# Substitutions in a minibinder against 6,7-dimethyl-8-ribityllumazine synthase

The target is 6,7-dimethyl-8-ribityllumazine synthase.

Target sequence: MGKINVAIVAAEFNYDVTYAMVELAKEHIKFLDANLYKVVKVPGVFDMPLAIKKVLQDEKVDCVVALGAVIEGQTEHDEIVAQHAARKIADLSLEYGKPIGLGIAGPGMSRLEAHERVSYAKRAVEAAIKMVKILREMGSNPKESEESSKDSAKAEYKTRTDYIPLSRDDFEEF

Starting minibinder: GVDVLFVIMPPDSTDEEVKESIREGVSEKYGIDEDDVPKYIRERTMRNFDDKGKPYRLAIVFVNL

Backbone model:
């Protein structure tokens, strides 16, 4: 089989978080020897399910990585939006039989907490790619090694995501 | 691996002040000579707002050693 074709669908709301997430995801897709097939940007997390559905209809797409951030207190419906989007995304994965790695930071996070969790983008990439491999193995002869999914996790490059709240040393109000 | 560092600066910081803060922060964290830091990073700086709506400059620094 050729390289796994990964599509990224990313929300632009909370761009400081989602920009970092997308860049980390791109690097990790390359690190795992997969192909970044498409990047689709949408305004917010609520808009992701419709875009994901369109992406899943492309037969060349093997999996989707869904990236977003929902920071507490920005809207009155933050938790509802995040939960609803996640539920619809899961339904779409089942409908199309294609993995979707979920990398939505929040709900219930401060902006600082979301910055600290931009590495969720890497976990979403790993989950999506690993699931493609698992599904391919389930469709092949029973000589499949159970270790293939476990070994994929060990092969991943470790990335630290650190938050340094440095200002000009004294910008402590952050 | 690629690490991400967030550098927070006052909203009136100049580009040169941001660059200096990035070099100092990366140098301190990784033990790299400040003059060598540009070899290992790429960065994007943007205007951002905290939870109270107070503006600041945010440098998103990708470090690849």
């Amino acid at each position: 089989m050729g390289k796994i074709n990964v599509a990224i669908v990313a929300a632009e709301f909370n761009y400081d978080v989602t920009y970092a997430m997308v860049e980390l995801a791109k690097e990790h897709i390359k690190f795992l020897d997969a192909n970044l097939y498409k990047v689709v940007k949408v305004p917010g997390v609520f808009d992701m399910p419709l875009a994901i559905k369109k992406v899943l209809q492309d037969e060349k797409v093997d999996c989707v990585v869904a990236l977003g951030a929902v920071i507490e207190g920005q809207t009155e419906h933050d938790e509802i939006v995040a939960q609803h989007a996640a539920r619809k995304i899961a339904d779409l994965s089942l409908e199309y039989g294609k993995p979707i790695g979920l990398g939505i930071a929040g709900p219930g996070m401060s902006r600082l907490e979301a910055h600290e969790r931009v590495s969720y983008a890497k976990r979403a990439v790993e989950a999506a790619i690993k699931m493609v491999k698992i599904l391919r193995e389930m469709g092949s002869n029973p000589k499949e090694s159970e270790e293939s999914s476990k070994d994929s996790a060990k092969a991943e490059y470790k990335t630290r995501t650190d938050y340094i709240p440095l200002s000009r040393d004294d910008f402590e109000e952050f | 691996g690629v690490d991400v560092l967030f550098v927070i600066m006052p909203p009136d910081s100049t580009d040169e002040e941001v660059k200096e803060s990035i070099r100092e922060g990366v140098s301190e964290k990784y033990g790299i000579d400040e003059d060598d830091v540009p070899k290992y990073i790429r960065e994007r700086t943007m205007r951002n707002f905290d939870d109270k709506g107070k503006p600041y400059r945010l440098a998103i620094v990708f470090v690849n050693l």

Every structure and every effect on binding described here comes from computation, not from experiment.

## Trial 1: Phe6Val

The predicted verdict on Phe6Val is greatly reduced binding, so the starting design remains the running best. Phe6, in the binder's first strand, rests against target His115, Val118 and Tyr163. With valine, the binder cannot be placed reliably, which suggests that the large ring anchors it.

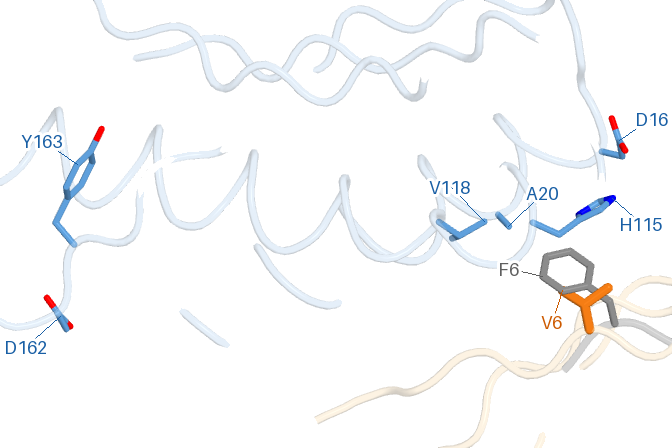
Phe6Val near target His115, Val118 and Tyr163, with the old side chain in gray, the new one in orange and target residues in blue. Throughout, dashed lines are the polar contacts of just the one model drawn; the discussion ignores those that don't recur across predictions.

## Trial 2: Ile8Arg

With Ile8Arg, the modelled complex seems more tightly bound, and this design becomes the running best. In the first strand, isoleucine lies against target Tyr163, Phe171 and Phe174. The binder resettles, and arginine instead meets target Leu112 and hydrogen-bonds to His115. A long aliphatic stem with a polar tip plausibly suits this mixed surface.

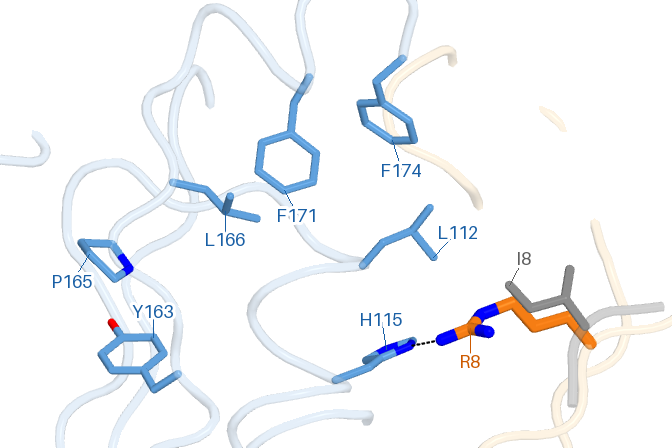
Ile8Arg with target Leu112, His115, Tyr163, Phe171 and Phe174.

## Trial 3: Asp51Lys

The computed outcome of Asp51Lys for engagement of the target is essentially no change, and it is not kept. In the running best, the binder's loop residue Asp51 forms a salt bridge with target Arg111. Lysine, in a shifted pose, pairs with target Glu173, so one charge pair may simply compensate for the other.

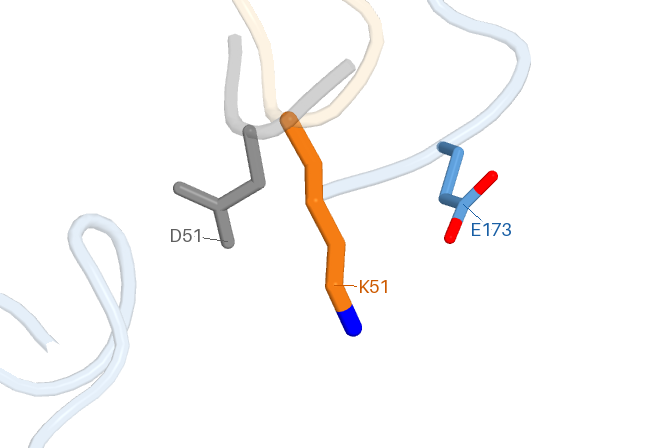
Asp51Lys beside target Glu173, with the old binder laid onto the new pose.

## Trial 4: Arg44Lys

The verdict on Arg44Lys is about the same predicted binding, and arginine stays. From the binder's second strand, Arg44 hydrogen-bonds to target Tyr15 and lies along Tyr19. Lysine preserves only the packing, which suggests that the hydrogen bond is dispensable.

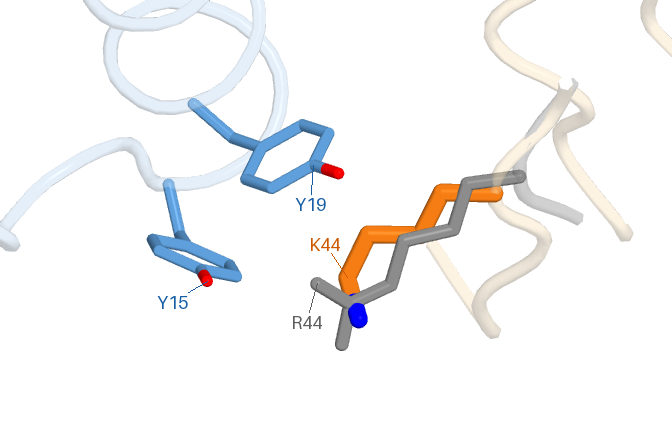
Arg44Lys with target Tyr15 and Tyr19.

## Trial 5: Met46His

With Met46His, the complex is predicted to be far more loosely bound, and the substitution is dropped. Met46, in the binder's second strand, contacts target Tyr15 and Asp16. Histidine retains only Asp16, which binder Leu58 also reaches as the pose changes. The shorter, polar side chain probably cannot cover the tyrosine as flexible methionine does.

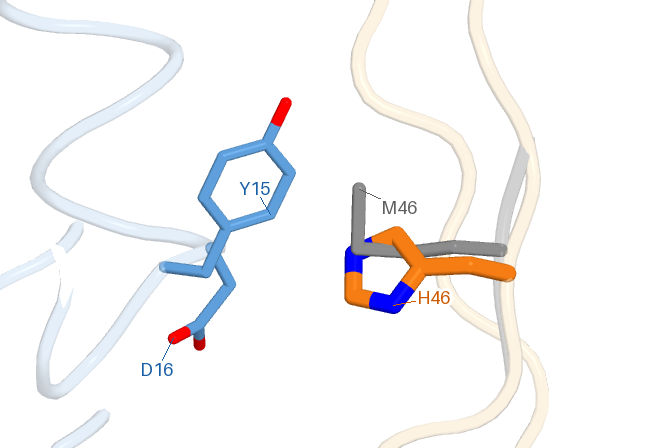
Met46His with target Tyr15 and Asp16.

## Trial 6: Met46Tyr

The expected outcome of Met46Tyr is a loss of engagement, so methionine stays. Tyrosine sits against target Asp16 and hydrogen-bonds to its backbone but, like histidine, gives up target Tyr15. The new bond may explain the milder penalty, while both results point to the value of packing against Tyr15.

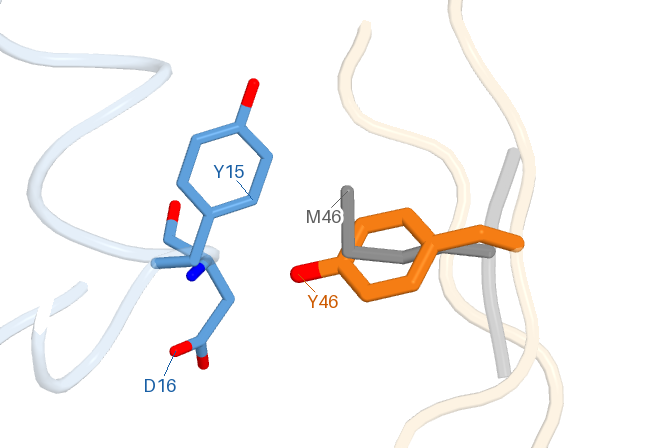
Met46Tyr with target Tyr15 and Asp16.

## Trial 7: Asp51Trp

The computed verdict on Asp51Trp is sharply reduced binding, and it is discarded. Tryptophan replaces the salt bridge to target Arg111 with packing. The binder moves, bringing its Phe49 onto that arginine and parting its Asn48 from target Asp16. Since lysine is tolerated here, the likely problem is a bulky, uncharged ring that displaces its neighbors without supplying another charge pair.

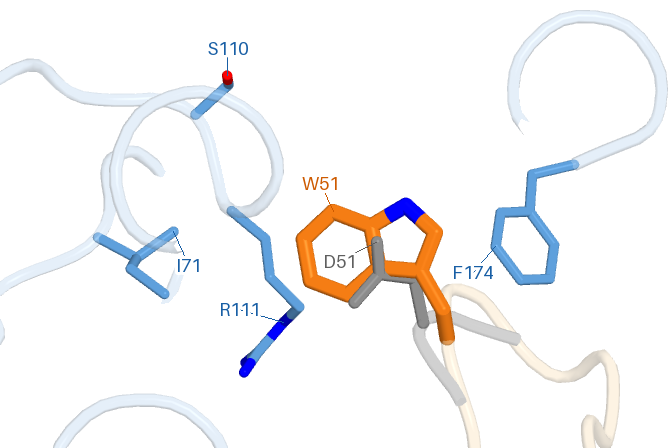
Asp51Trp with target Ile71, Ser110, Arg111 and Phe174.

## Trial 8: Arg44Tyr

With Arg44Tyr, the modelled complex seems about as tightly bound, and the running best stands. After a change of pose, tyrosine lies against target Tyr15 and Tyr19, without arginine's hydrogen bond. Positive charge thus appears optional here, and contact with Tyr19 is what arginine, lysine and tyrosine share.

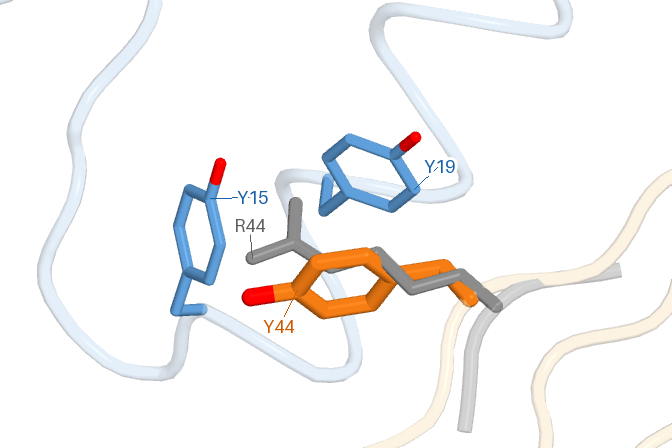
Arg44Tyr with target Tyr15 and Tyr19.

## Trial 9: Asn48Gln

The predicted outcome of Asn48Gln is little change in engagement, and asparagine is retained. Asn48, in the binder's second strand, both touches target Asp16 and hydrogen-bonds to it. The longer amide keeps the contact in an adjusted pose but loses the bond, which apparently contributes little by itself.

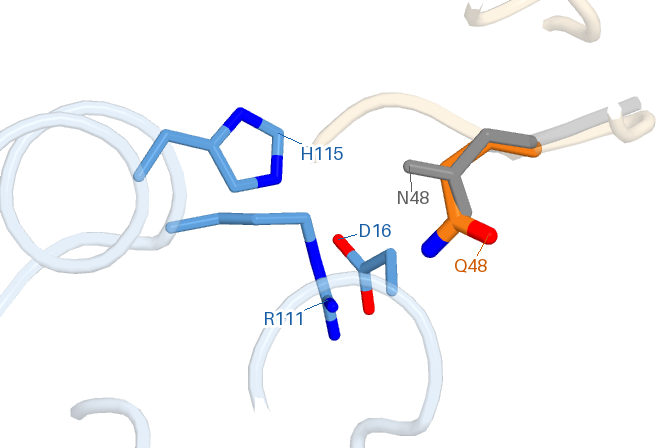
Asn48Gln with target Asp16, Arg111 and His115.

## Trial 10: Phe49Trp

The verdict on Phe49Trp is essentially unchanged predicted binding, so it is not adopted. Although the pose moves, either ring at this second-strand position only grazes target Arg111. Extra aromatic surface presumably offers little where so little of the target is within reach.

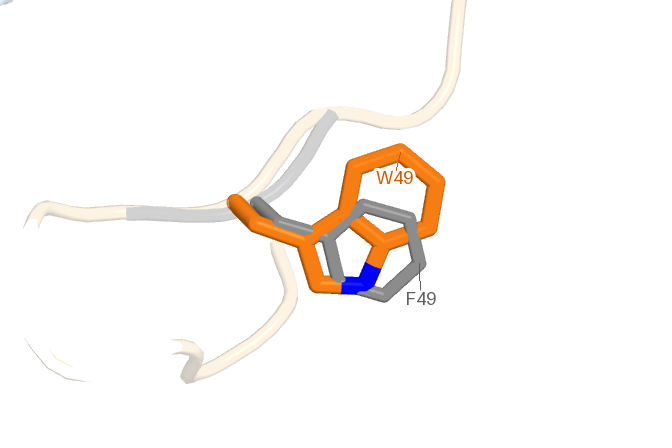
Phe49Trp, with no target residue close enough to be drawn.

## Trial 11: Arg44Gly

With Arg44Gly, the computed complex seems much more loosely bound, and arginine again stays. Glycine holds neither target Tyr15 nor Tyr19. The binder shifts and finds other contacts, but its Val4 leaves target Leu24, its Met46 leaves target Asp16, and its Glu43 approaches the like charge of target Glu23. Position 44 seems to need a substantial side chain against Tyr19, and glycine may also loosen the strand.

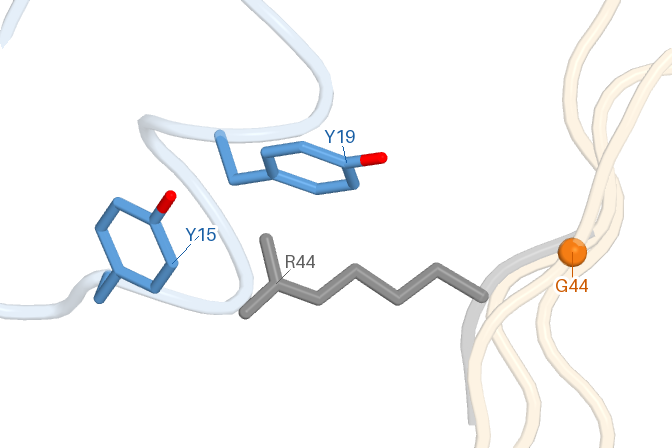
Arg44Gly with target Tyr15 and Tyr19.

## Trial 12: Arg8Phe

The modelled outcome of Arg8Phe is weaker engagement, and it is set aside. Phenylalanine rests on target Leu112 and His115 but cannot make arginine's hydrogen bond to the histidine. In the altered pose, binder Leu58 also loses His115. Nonpolar contact alone appears to be an incomplete replacement.

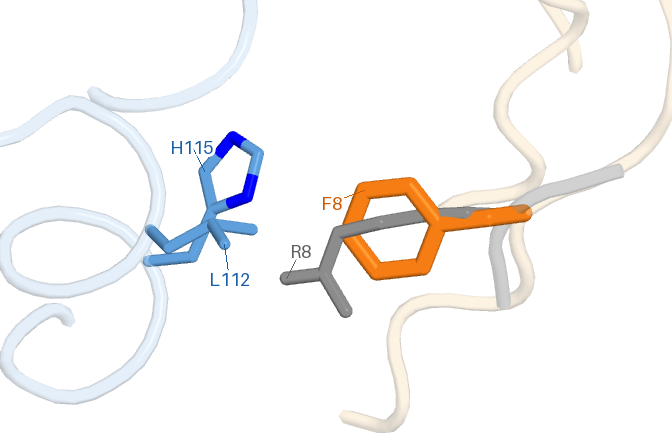
Arg8Phe with target Leu112 and His115.

## Trial 13: Asp3Phe

The predicted verdict on Asp3Phe is reduced binding, so aspartate remains. Asp3, in the binder's first strand, only brushes target Lys122, and phenylalanine finds no lasting partner. These local contacts do not explain the loss, though the pose shifts and binder Leu58 again leaves target His115.

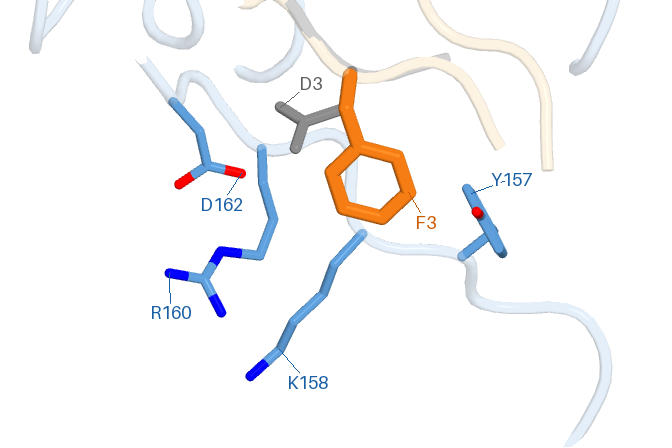
Asp3Phe with target Tyr157, Lys158, Arg160 and Asp162, the old binder laid onto the new pose.

## Trial 14: Phe62Pro

With Phe62Pro, the complex is expected to be more loosely bound, and the running best holds. Phe62, in the binder's third strand, spans target Tyr19, Ala20 and Glu23, whereas proline reaches only Glu23. Binder Phe6 and Ile60 settle onto Ala20 without making up the difference. Both the missing ring and proline's poor fit to a strand may contribute.

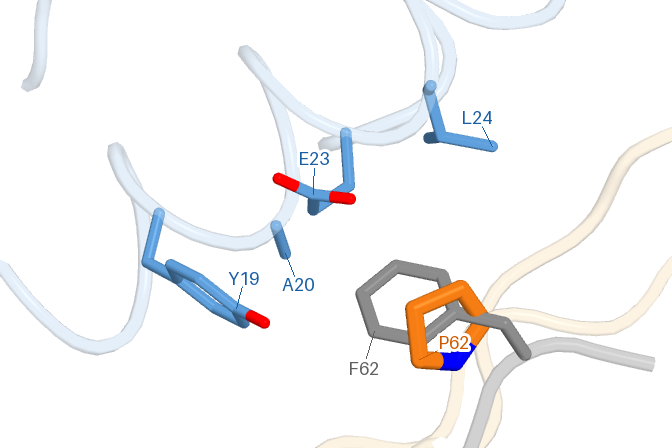
Phe62Pro with target Tyr19, Ala20, Glu23 and Leu24.

## Trial 15: Glu43Phe

The computed outcome of Glu43Phe is improved engagement, and it joins Ile8Arg in the running best. Glutamate at this second-strand position has no stable partner on the target. Phenylalanine nestles against the target's loop residues Glu172 and Phe174, and its backbone hydrogen-bonds to that of Glu172. In the new pose, binder Lys19 and Ile22 also meet Phe174, and binder Phe6 gains target Ala20. The ring probably completes a nonpolar seat for Phe174, and removing a negative charge may ease the approach of this acidic tail.

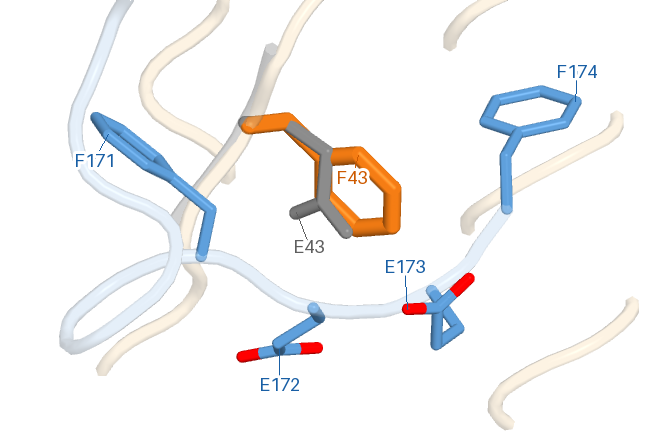
Glu43Phe with target Phe171, Glu172, Glu173 and Phe174, the old binder laid onto the new pose.

## Trial 16: Leu58Asn

The verdict on Leu58Asn is much weaker predicted binding, and leucine is kept. Leu58, in the binder's third strand, leans on target His115, while asparagine hydrogen-bonds to target Asp16 instead. Despite some new packing elsewhere, binder Arg8 loses target Leu112 and His115, and binder Arg44 loses its bond to target Tyr15. Leucine therefore seems to support the wider arrangement around His115.

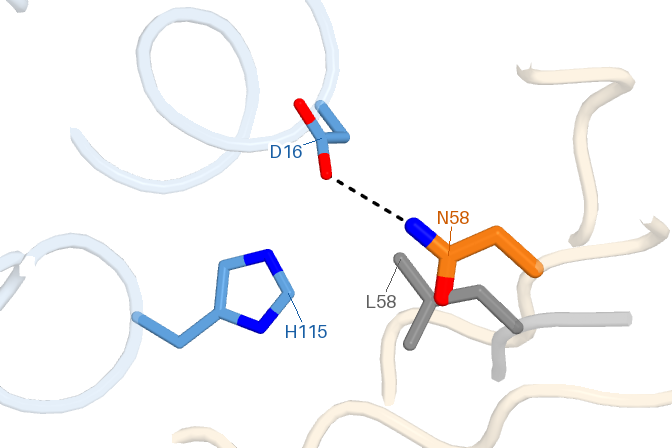
Leu58Asn with target Asp16 and His115.

## Trial 17: Arg8Leu

With Arg8Leu, the modelled complex seems more loosely bound, so arginine remains. Leucine scarcely reaches target Leu112 and offers no hydrogen bond to His115. Isoleucine, phenylalanine and leucine all fall short of arginine here, suggesting that the site rewards length combined with a hydrogen-bond donor.

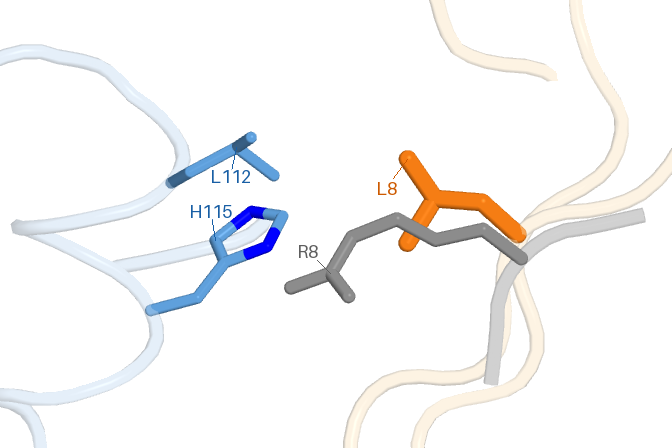
Arg8Leu with target Leu112 and His115.

## Trial 18: Arg23Tyr

The expected outcome of Arg23Tyr is a loss of engagement, and it is not carried forward. Arg23, in the binder's first helix, lies against target Phe174, but tyrosine makes no persistent contact. As the pose changes, binder Ile22 and Pro38 also release Phe174. A new salt bridge from binder Arg42 to target Glu23 apparently cannot offset the disturbed seat.

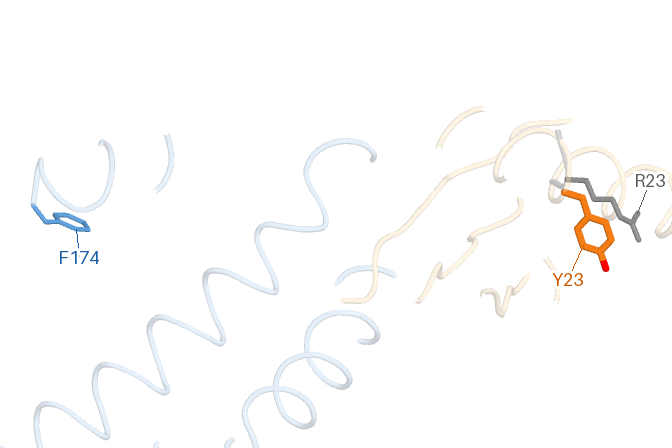
Arg23Tyr with target Phe174.

## Trial 19: Val4Trp

The computed verdict on Val4Trp is reduced binding, and valine stays. Val4, in the binder's first strand, fits against target Leu24 and Val118. Tryptophan keeps both, adds target Ser119 and hydrogen-bonds to the backbone of His115. Meanwhile binder Phe62 gains target Leu24, and binder Phe6 loses target Ala20. The contacts do not clearly explain the result, although the large ring may crowd Phe6.

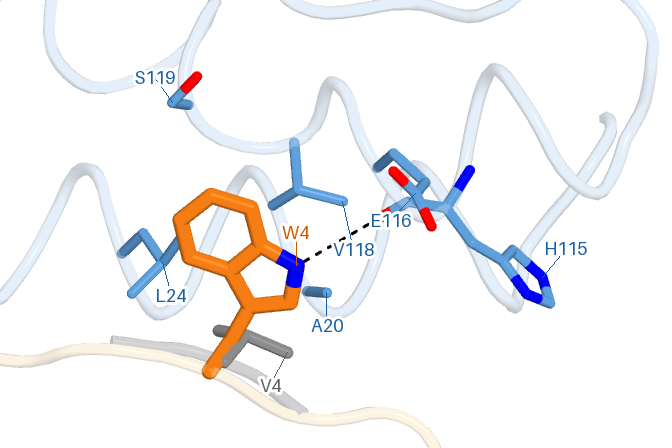
Val4Trp with target Ala20, Leu24, His115, Val118 and Ser119.

## The final design and what the target favors

The overall best is Ile8Arg/Glu43Phe, which is predicted to bind far better than the starting design and has a confidently modelled interface.

Final sequence: GVDVLFVRMPPDSTDEEVKESIREGVSEKYGIDEDDVPKYIRFRTMRNFDDKGKPYRLAIVFVNL

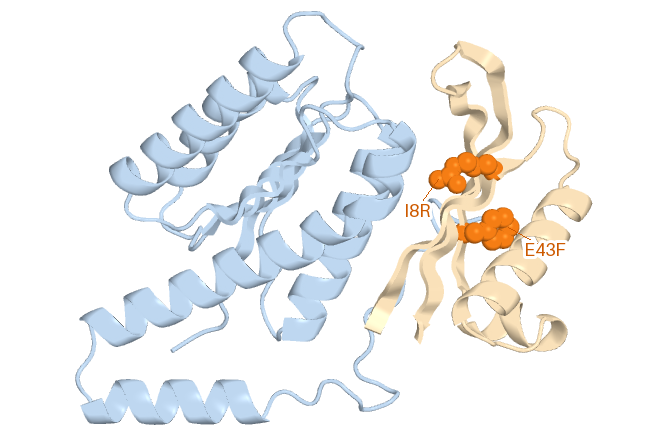
The whole final complex, with the target in pale blue, the binder in pale orange and the side chains of binder Arg8 and Phe43 as orange spheres.

The predictions favor a binder sheet that presents well-fitted nonpolar side chains to the target's helices. These are an aromatic ring at position 6 for target Ala20, His115 and Val118, another at 62 for target Tyr19, Ala20 and Glu23, a compact valine at 4, methionine at 46 for target Tyr15, and leucine at 58 for target His115. At position 8 they prefer arginine, which combines packing with a hydrogen bond to that histidine. They also favor holding the target's terminal Phe174 with phenylalanine at binder position 43, supported by Ile22, Arg23 and their neighbors.

Binder position 44 accepts arginine, lysine or tyrosine, each covering target Tyr19. Position 48 accepts either amide, 49 either phenylalanine or tryptophan, and 51 either aspartate or lysine. The predictions disfavor shrinking the side chains at 6, 44 or 62, placing a polar group at 46 or 58, and introducing aromatic bulk at 3, 4, 23 or 51. An added hydrogen bond is not expected to help when it comes at the cost of established packing.